Researcher: Which surface of the target does this binder cover? The target is a winged helix family transcriptional regulator from Photobacterium sanctipauli, and the design is a 72-residue minibinder.

Target: MDPNQQQITRISDNYSLKISRSECLIVRLLASTPNQAVSREILLEKCWTGKVVTSSSLNVAIKHIRSAFSSLGAEDIIVTEPKKGLFTEDTKWPTERYSVTS

Starting design: QLSPKEMDALMEKMLKLYKLRRELEAAAQEVEAAIEKYQYRDPAKVSKAYDKFMRLEEKYNDLAAEVKAMLQ

Structure prediction before any mutation:
């Protein structure tokens, strides 16, 4: 089992793209608190628990998540709120169209 | 407490961490550039850049854990 590799699946055709475990945790955390900004510090703490991480880790993860969803047809899924953090909008979160699984 | 020999080893690992941090930052920029240029045209280039970043991140975390253990 590769603990660093999860996937996003488009439910309509079961097409999947690989994401990291930390990226899966980010997506699940943001989806659980729609419309509520989550700070970068909280994302690093909860999604990289027990690891020594850098700001590059989060930046790459967010850009890769955005790219993955865009490739699957979902744009603007993660919004940056300057100085407060990142959030999803409840109208944009695609649990009925996309699955994030381990 | 660390002996002089152990301190030398720690400083060597901290220098390696600094170099890895800079490599990781450069790899992050390569991922961003690959997404901008190739996301739809050549997704394999995005995957390649992302895999490189992930390998470097794993090396960084492993070495950081070694340094942390030496300080305890």
């Amino acid at each position: 089992m590769d603990p660093n590799q999860q996937q996003i699946t488009r439910i309509s055709d079961n097409y999947s793209l690989k994401i990291s475990r930390s990226e899966c945790l980010i997506v699940r955390l943001l989806a659980s608190t729609p419309n509520q900004a989550v700070s970068r510090e909280i994302l690093l703490e909860k999604c990289w628990t027990g690891k020594v991480v850098t700001s590059s880790s989060l930046n790459v993860a967010i850009k890769h998540i955005r790219s993955a969803f865009s490739s699957l047809g979902a744009e603007d899924i993660i919004v940056t709120e300057p100085k407060k953090g990142l959030f999803t909008e409840d109208t944009k979160w695609p649990t009925e169209r996309y699955s994030v699984t381990s | 407490q660390l002996s002089p020999k152990e301190m030398d080893a720690l400083m060597e690992k901290m220098l390696k961490l600094y170099k890895l941090r800079r490599e990781l930052e450069a790899a992050a920029q390569e991922v961003e550039a690959a997404i901008e240029k190739y996301q739809y045209r050549d997704p394999a280039k995005v995957s390649k850049a992302y895999d490189k970043f992930m390998r470097l991140e794993e090396k960084y975390n492993d070495l950081a854990a070694e340094v942390k253990a030496m300080l305890q």

Modeller: Its two helices cover the target helix carrying V60, K63, H64 and S67, along with the target's nearby V52, T54, S20 and E23. Every structure and outcome here is computed, and none is measured. Each trial mutates the template, meaning the best binder so far.

Researcher: Does binding survive E36D intact?

Modeller: Yes, and it is predicted to improve. On helix 1, E36 has no steady partner, while the shorter D36 forms a salt bridge with target K63, probably because its charge is better placed. Binder I35 also gains contact with target H64. This becomes the template.

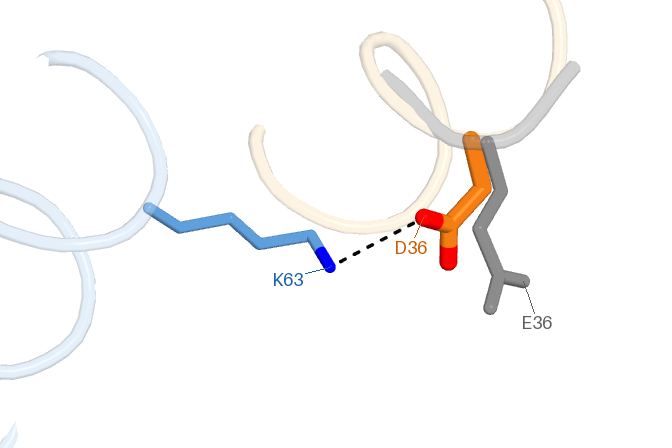
E36D, with the old side chain gray, the new one orange and target K63 blue. In every panel, a dashed line is a polar contact in that particular model; the description keeps to bonds found in a majority of the models.

Researcher: I35Q: good idea or bad idea for binding?

Modeller: Bad idea; predicted binding drops sharply. I35 rests against target K63, H64 and S67, and the variant cannot be placed reliably. A polar amide probably suits this sheltered spot poorly.

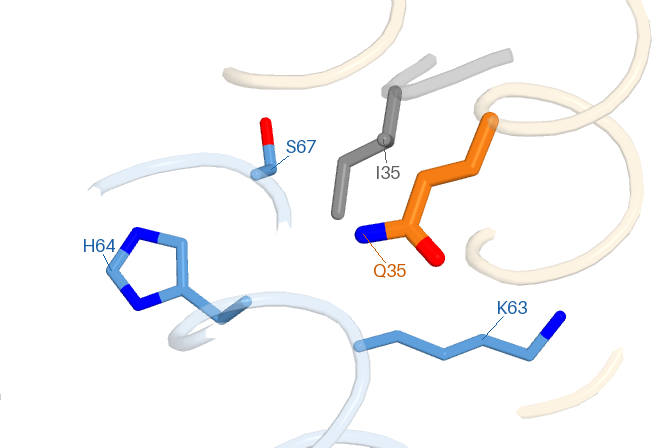
I35Q with target K63, H64 and S67.

Researcher: Rank E32G against the template: which binds more strongly?

Modeller: Neither; the predictions look equivalent, so the template stays. E32 leans on target K63, which glycine only grazes, and binder I35 loses target H64. Both contacts seem dispensable.

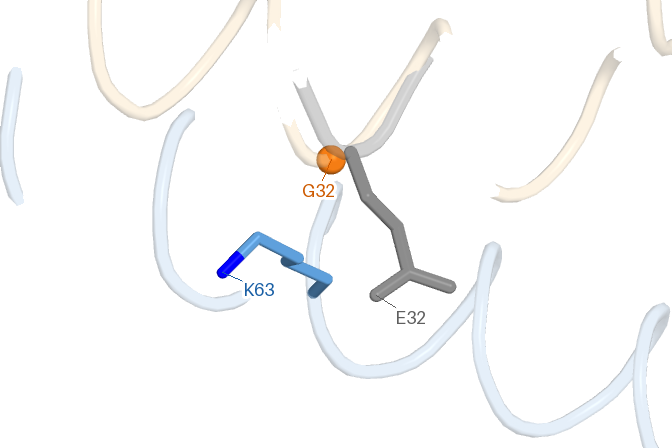
E32G with target K63.

Researcher: Would E32L, Q39S and N61R together compromise the binder's hold?

Modeller: Yes, the modelled hold weakens. In the template, E32 touches target K63, Q39 hydrogen-bonds to target S67, and N61 on helix 2 bonds to the backbone of target V52. The variant's placement is uncertain, and no single mutation can be blamed.

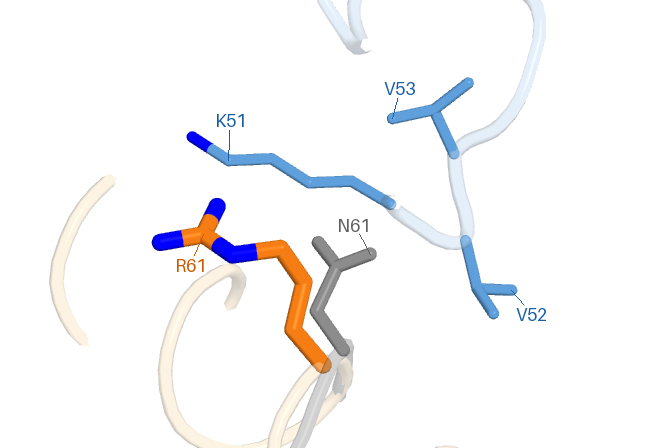
N61R with target K51, V52 and V53.

Researcher: What is the expected outcome of L24D, E32Q and Y50I?

Modeller: Greatly diminished binding is expected, with no dependable bound arrangement. Binder L24 only skims target T54 and E32 meets target K63, but Y50 on helix 2 hydrogen-bonds to target E23 and lies against V60 and H64. Isoleucine cannot make that bond, one possible cause among the combined changes.

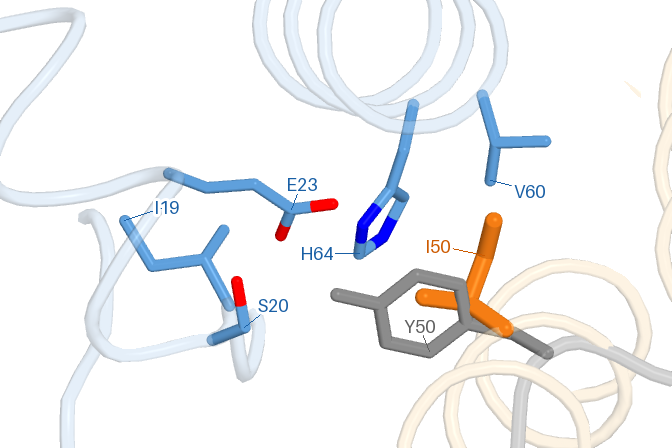
Y50I with target E23, V60 and H64.

Researcher: How does the variant with A28Y, E32Y and Y50N compare with the template in affinity?

Modeller: It is predicted to fall far short, and its position is unresolved. Binder A28 lightly touches target S56 and V60, so tyrosine might crowd them. Position 32 also gains bulk beside target K63, and 50 loses its ring. These effects cannot be separated.

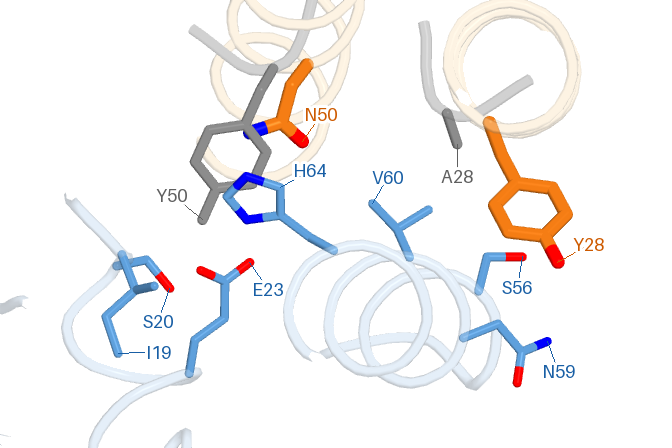
Y50N and A28Y with target E23, S56, V60 and H64.

Researcher: Does binding survive R21K, Y40I and N61G intact?

Modeller: Yes, predicted binding is about the same, and the template stays. K21 loses the arginine's contact with target T54, I40 trades a hydrogen bond to target S70 for a brush with S71, and G61 hardly reaches target V52. The old contacts appear expendable, at least in this combination.

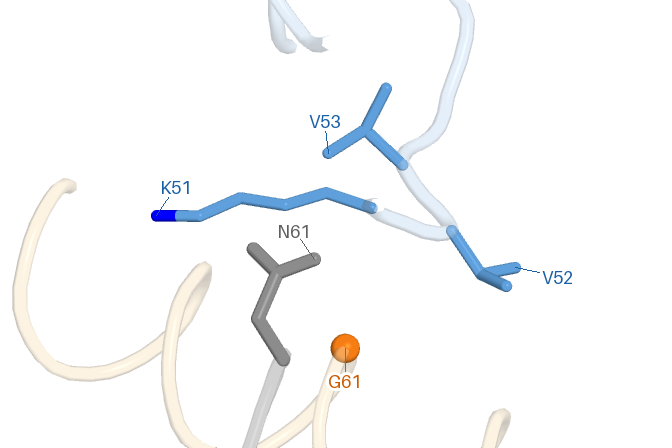
N61G with target K51, V52 and V53.

Researcher: Is I35V a good or bad idea?

Modeller: Neither, really. Modelled binding holds steady, and I35 stays. Valine loses target H64 but keeps K63 and S67. Set beside the glutamine result, this suggests that a branched, nonpolar side chain matters more than its reach.

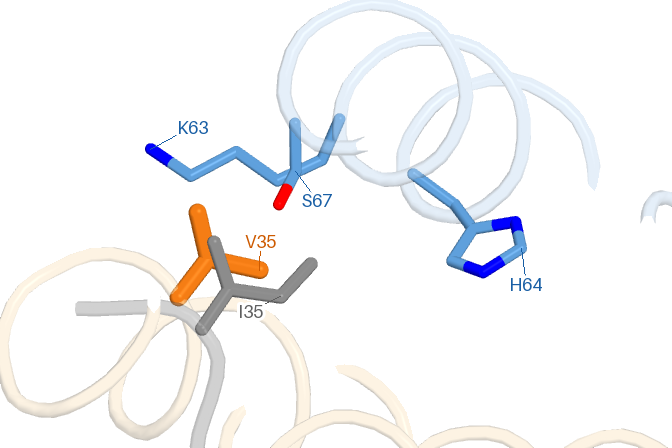
I35V with target K63, H64 and S67.

Researcher: Which binds more strongly, Y50T or the template?

Modeller: The template, by a wide predicted margin; the variant finds no convincing fit. This isolates position 50. Threonine is probably too short to reach target E23 while covering V60 and H64 as tyrosine does.

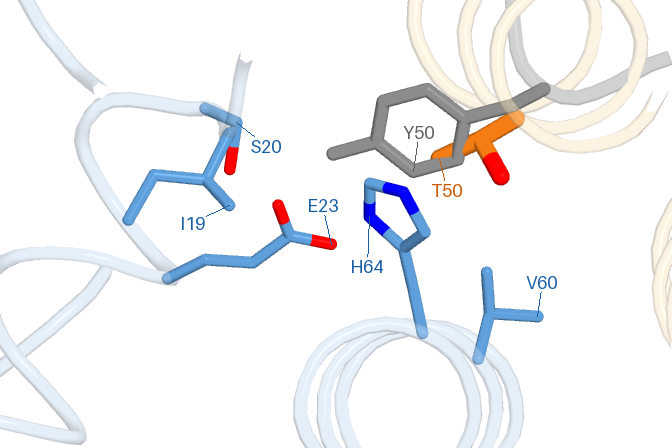
Y50T with target E23, V60 and H64.

Researcher: Would V31L, Y40F and Y60F loosen the hold?

Modeller: Yes, a looser hold is predicted. L31 makes less contact with target V60, F40 touches target S70 without the hydroxyl's hydrogen bond, and F60 shifts from target T54 to V52. Binder Y50 also loses target V60, while binder D51 gains a salt bridge to target K18. Conservative mutations can add up to a rearranged interface.

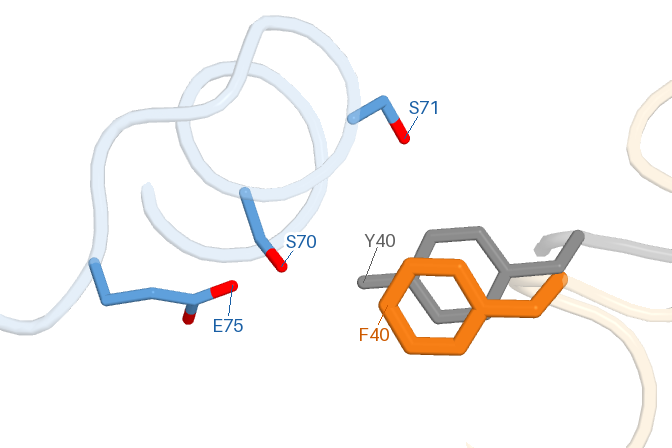
Y40F with target S70, S71 and E75.

Researcher: What should we expect from A28E, Y50E and N61E?

Modeller: Much weaker predicted binding, with no trustworthy placement. E50 would put a negative charge where tyrosine bonds to target E23, and the other glutamates would lie near the target's nonpolar V60 and V52. Repulsion and charge burial are plausible, though losing the ring may be enough.

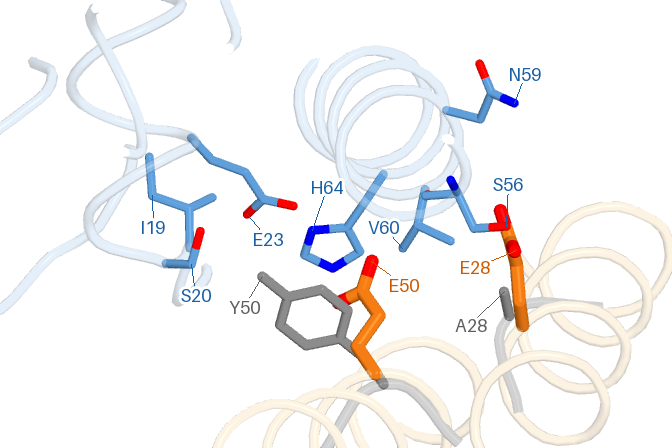
Y50E and A28E, laid onto the template's pose, with target E23, S56, V60 and H64.

Researcher: How does S47D compare with the template?

Modeller: It outperforms it in predicted affinity and is carried forward. Neither serine nor aspartate at this helix 2 position touches the target steadily, so the contacts do not explain the gain.

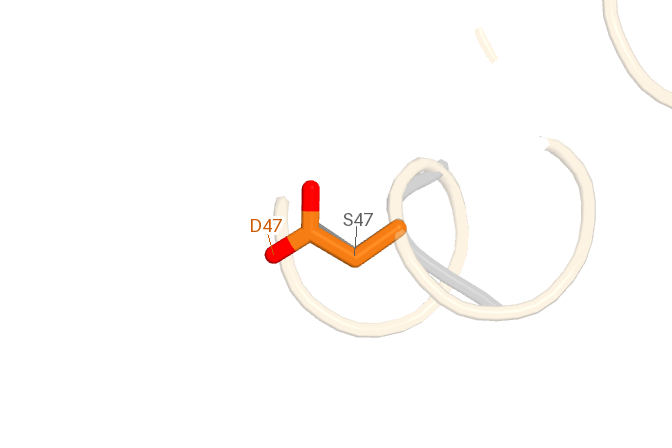
S47D, with no target residue close enough to draw.

Researcher: Does binding survive N61S?

Modeller: Yes, and the prediction improves, so S61 joins the template. Serine keeps the hydrogen bond to the backbone of target V52 and gives up contact with K51, while binder E57 settles against target V53. A smaller polar residue may let this stretch fit more comfortably.

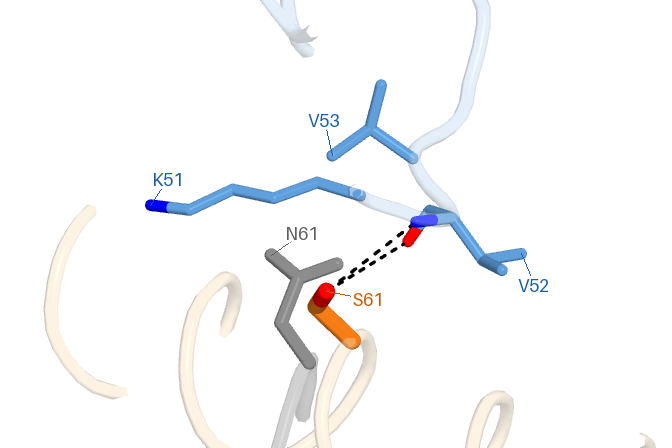
N61S with target K51, V52 and V53.

Researcher: Y40P: good idea or bad?

Modeller: Bad idea; computed binding drops. Proline touches target S71 and loses the hydrogen bond to S70. Isoleucine also loses that bond in a tolerated combination, so the cost may come from proline straining helix 1.

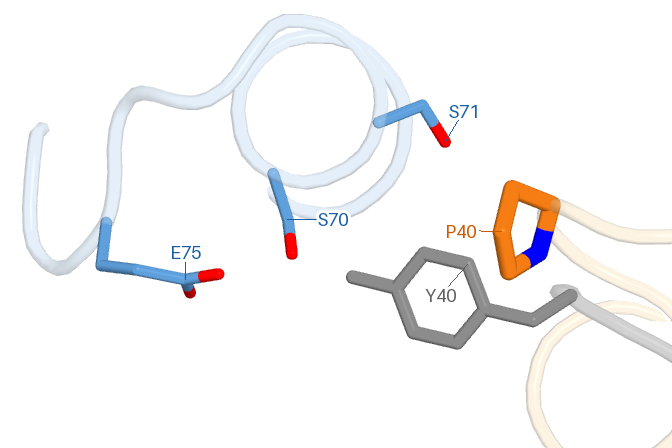
Y40P with target S70, S71 and E75.

Researcher: Rank Q1N, D36E and Y50H together against the template.

Modeller: They look equivalent in predicted binding, so the template stays. Position 1, in a loop, has no steady contact either way, and E36 loses the salt bridge to target K63. H50 hydrogen-bonds to target E23 and H64 but leaves V60. Binder Q39 gains a backbone hydrogen bond with target S71, and binder M54 meets target S20, perhaps offsetting the losses.

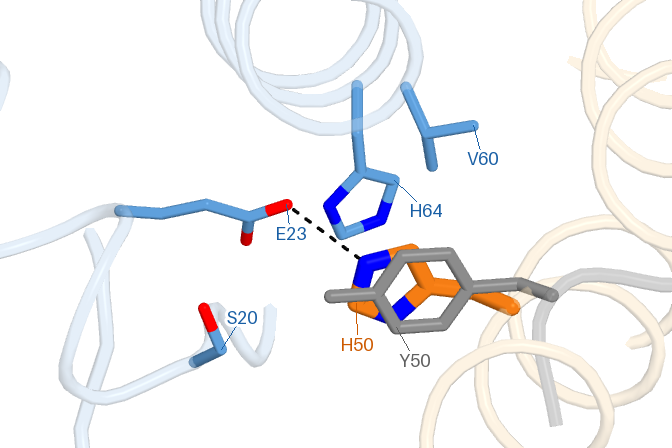
Y50H with target S20, E23, V60 and H64.

Researcher: Would Y50H alone compromise the hold?

Modeller: Unlikely; the modelled hold stays the same, as does the template. Histidine again bonds to target E23 and H64, while binder Q39, Y40 and M54 gain contact with target S67, S71 and S20, respectively. Like tyrosine, it offers a ring that can hydrogen-bond, which may be why it is tolerated.

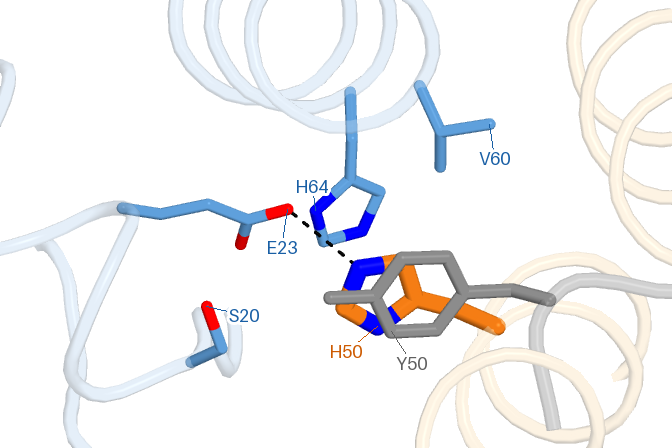
Y50H with target S20, E23, V60 and H64.

Researcher: What is the expected outcome of Y50H, M54L and K68I?

Modeller: Improved binding is expected, and all three are kept. H50 retains target E23 and H64, L54 sits against target S20 where methionine only grazes it, and I68 brushes target V52 where lysine has no steady contact. Binder Q39 adds packing against target S67, and binder E57 bonds to target W48. Since Y50H alone is neutral, the gain probably involves one or both of the other helix 2 mutations.

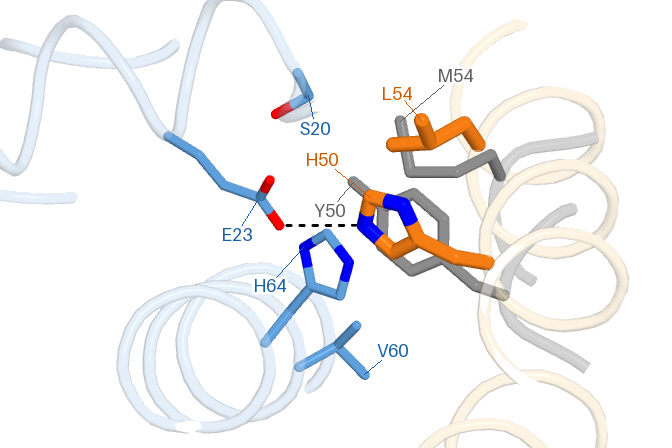
Y50H and M54L with target S20, E23, V60 and H64.

Researcher: Which design is best overall?

Modeller: The one carrying E36D, S47D, Y50H, M54L, N61S and K68I. It is predicted to bind far better than the start, with a confidently modelled interface.

Final design: QLSPKEMDALMEKMLKLYKLRRELEAAAQEVEAAIDKYQYRDPAKVDKAHDKFLRLEEKYSDLAAEVIAMLQ

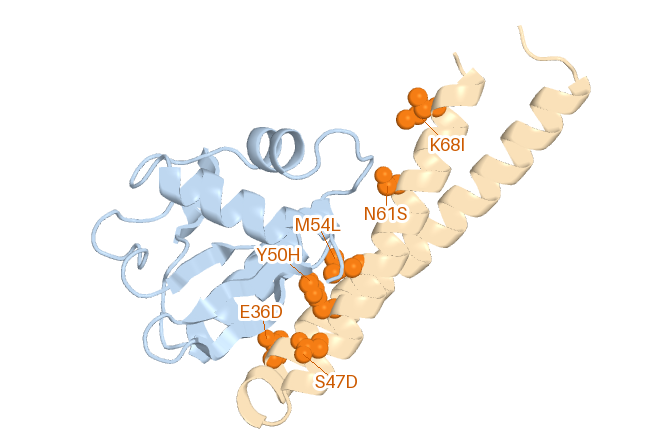
The final complex, with the target pale blue, the binder pale orange and the side chains that differ from the start as orange spheres.

Researcher: What does this target want from a binder?

Modeller: The predictions favor two anchors. Binder position 50 wants a hydrogen-bonding ring, tyrosine or histidine, facing target E23 and H64. Position 35 wants a branched, nonpolar residue, isoleucine or valine, against target K63 and S67.

Around them, the predictions favor serine at 61 for the backbone of target V52 and aspartate at 36 for target K63, although reversing the latter is tolerated in one combination. D47 helps for no visible reason, and L54 and I68 are supported only together with H50. Binder F53 and E57 also line the interface but are never varied, while 21 and 32 appear more forgiving.

The predictions argue against glutamine at 35, proline at 40 and threonine at 50, and every combination that removes the ring at 50 also fares far worse.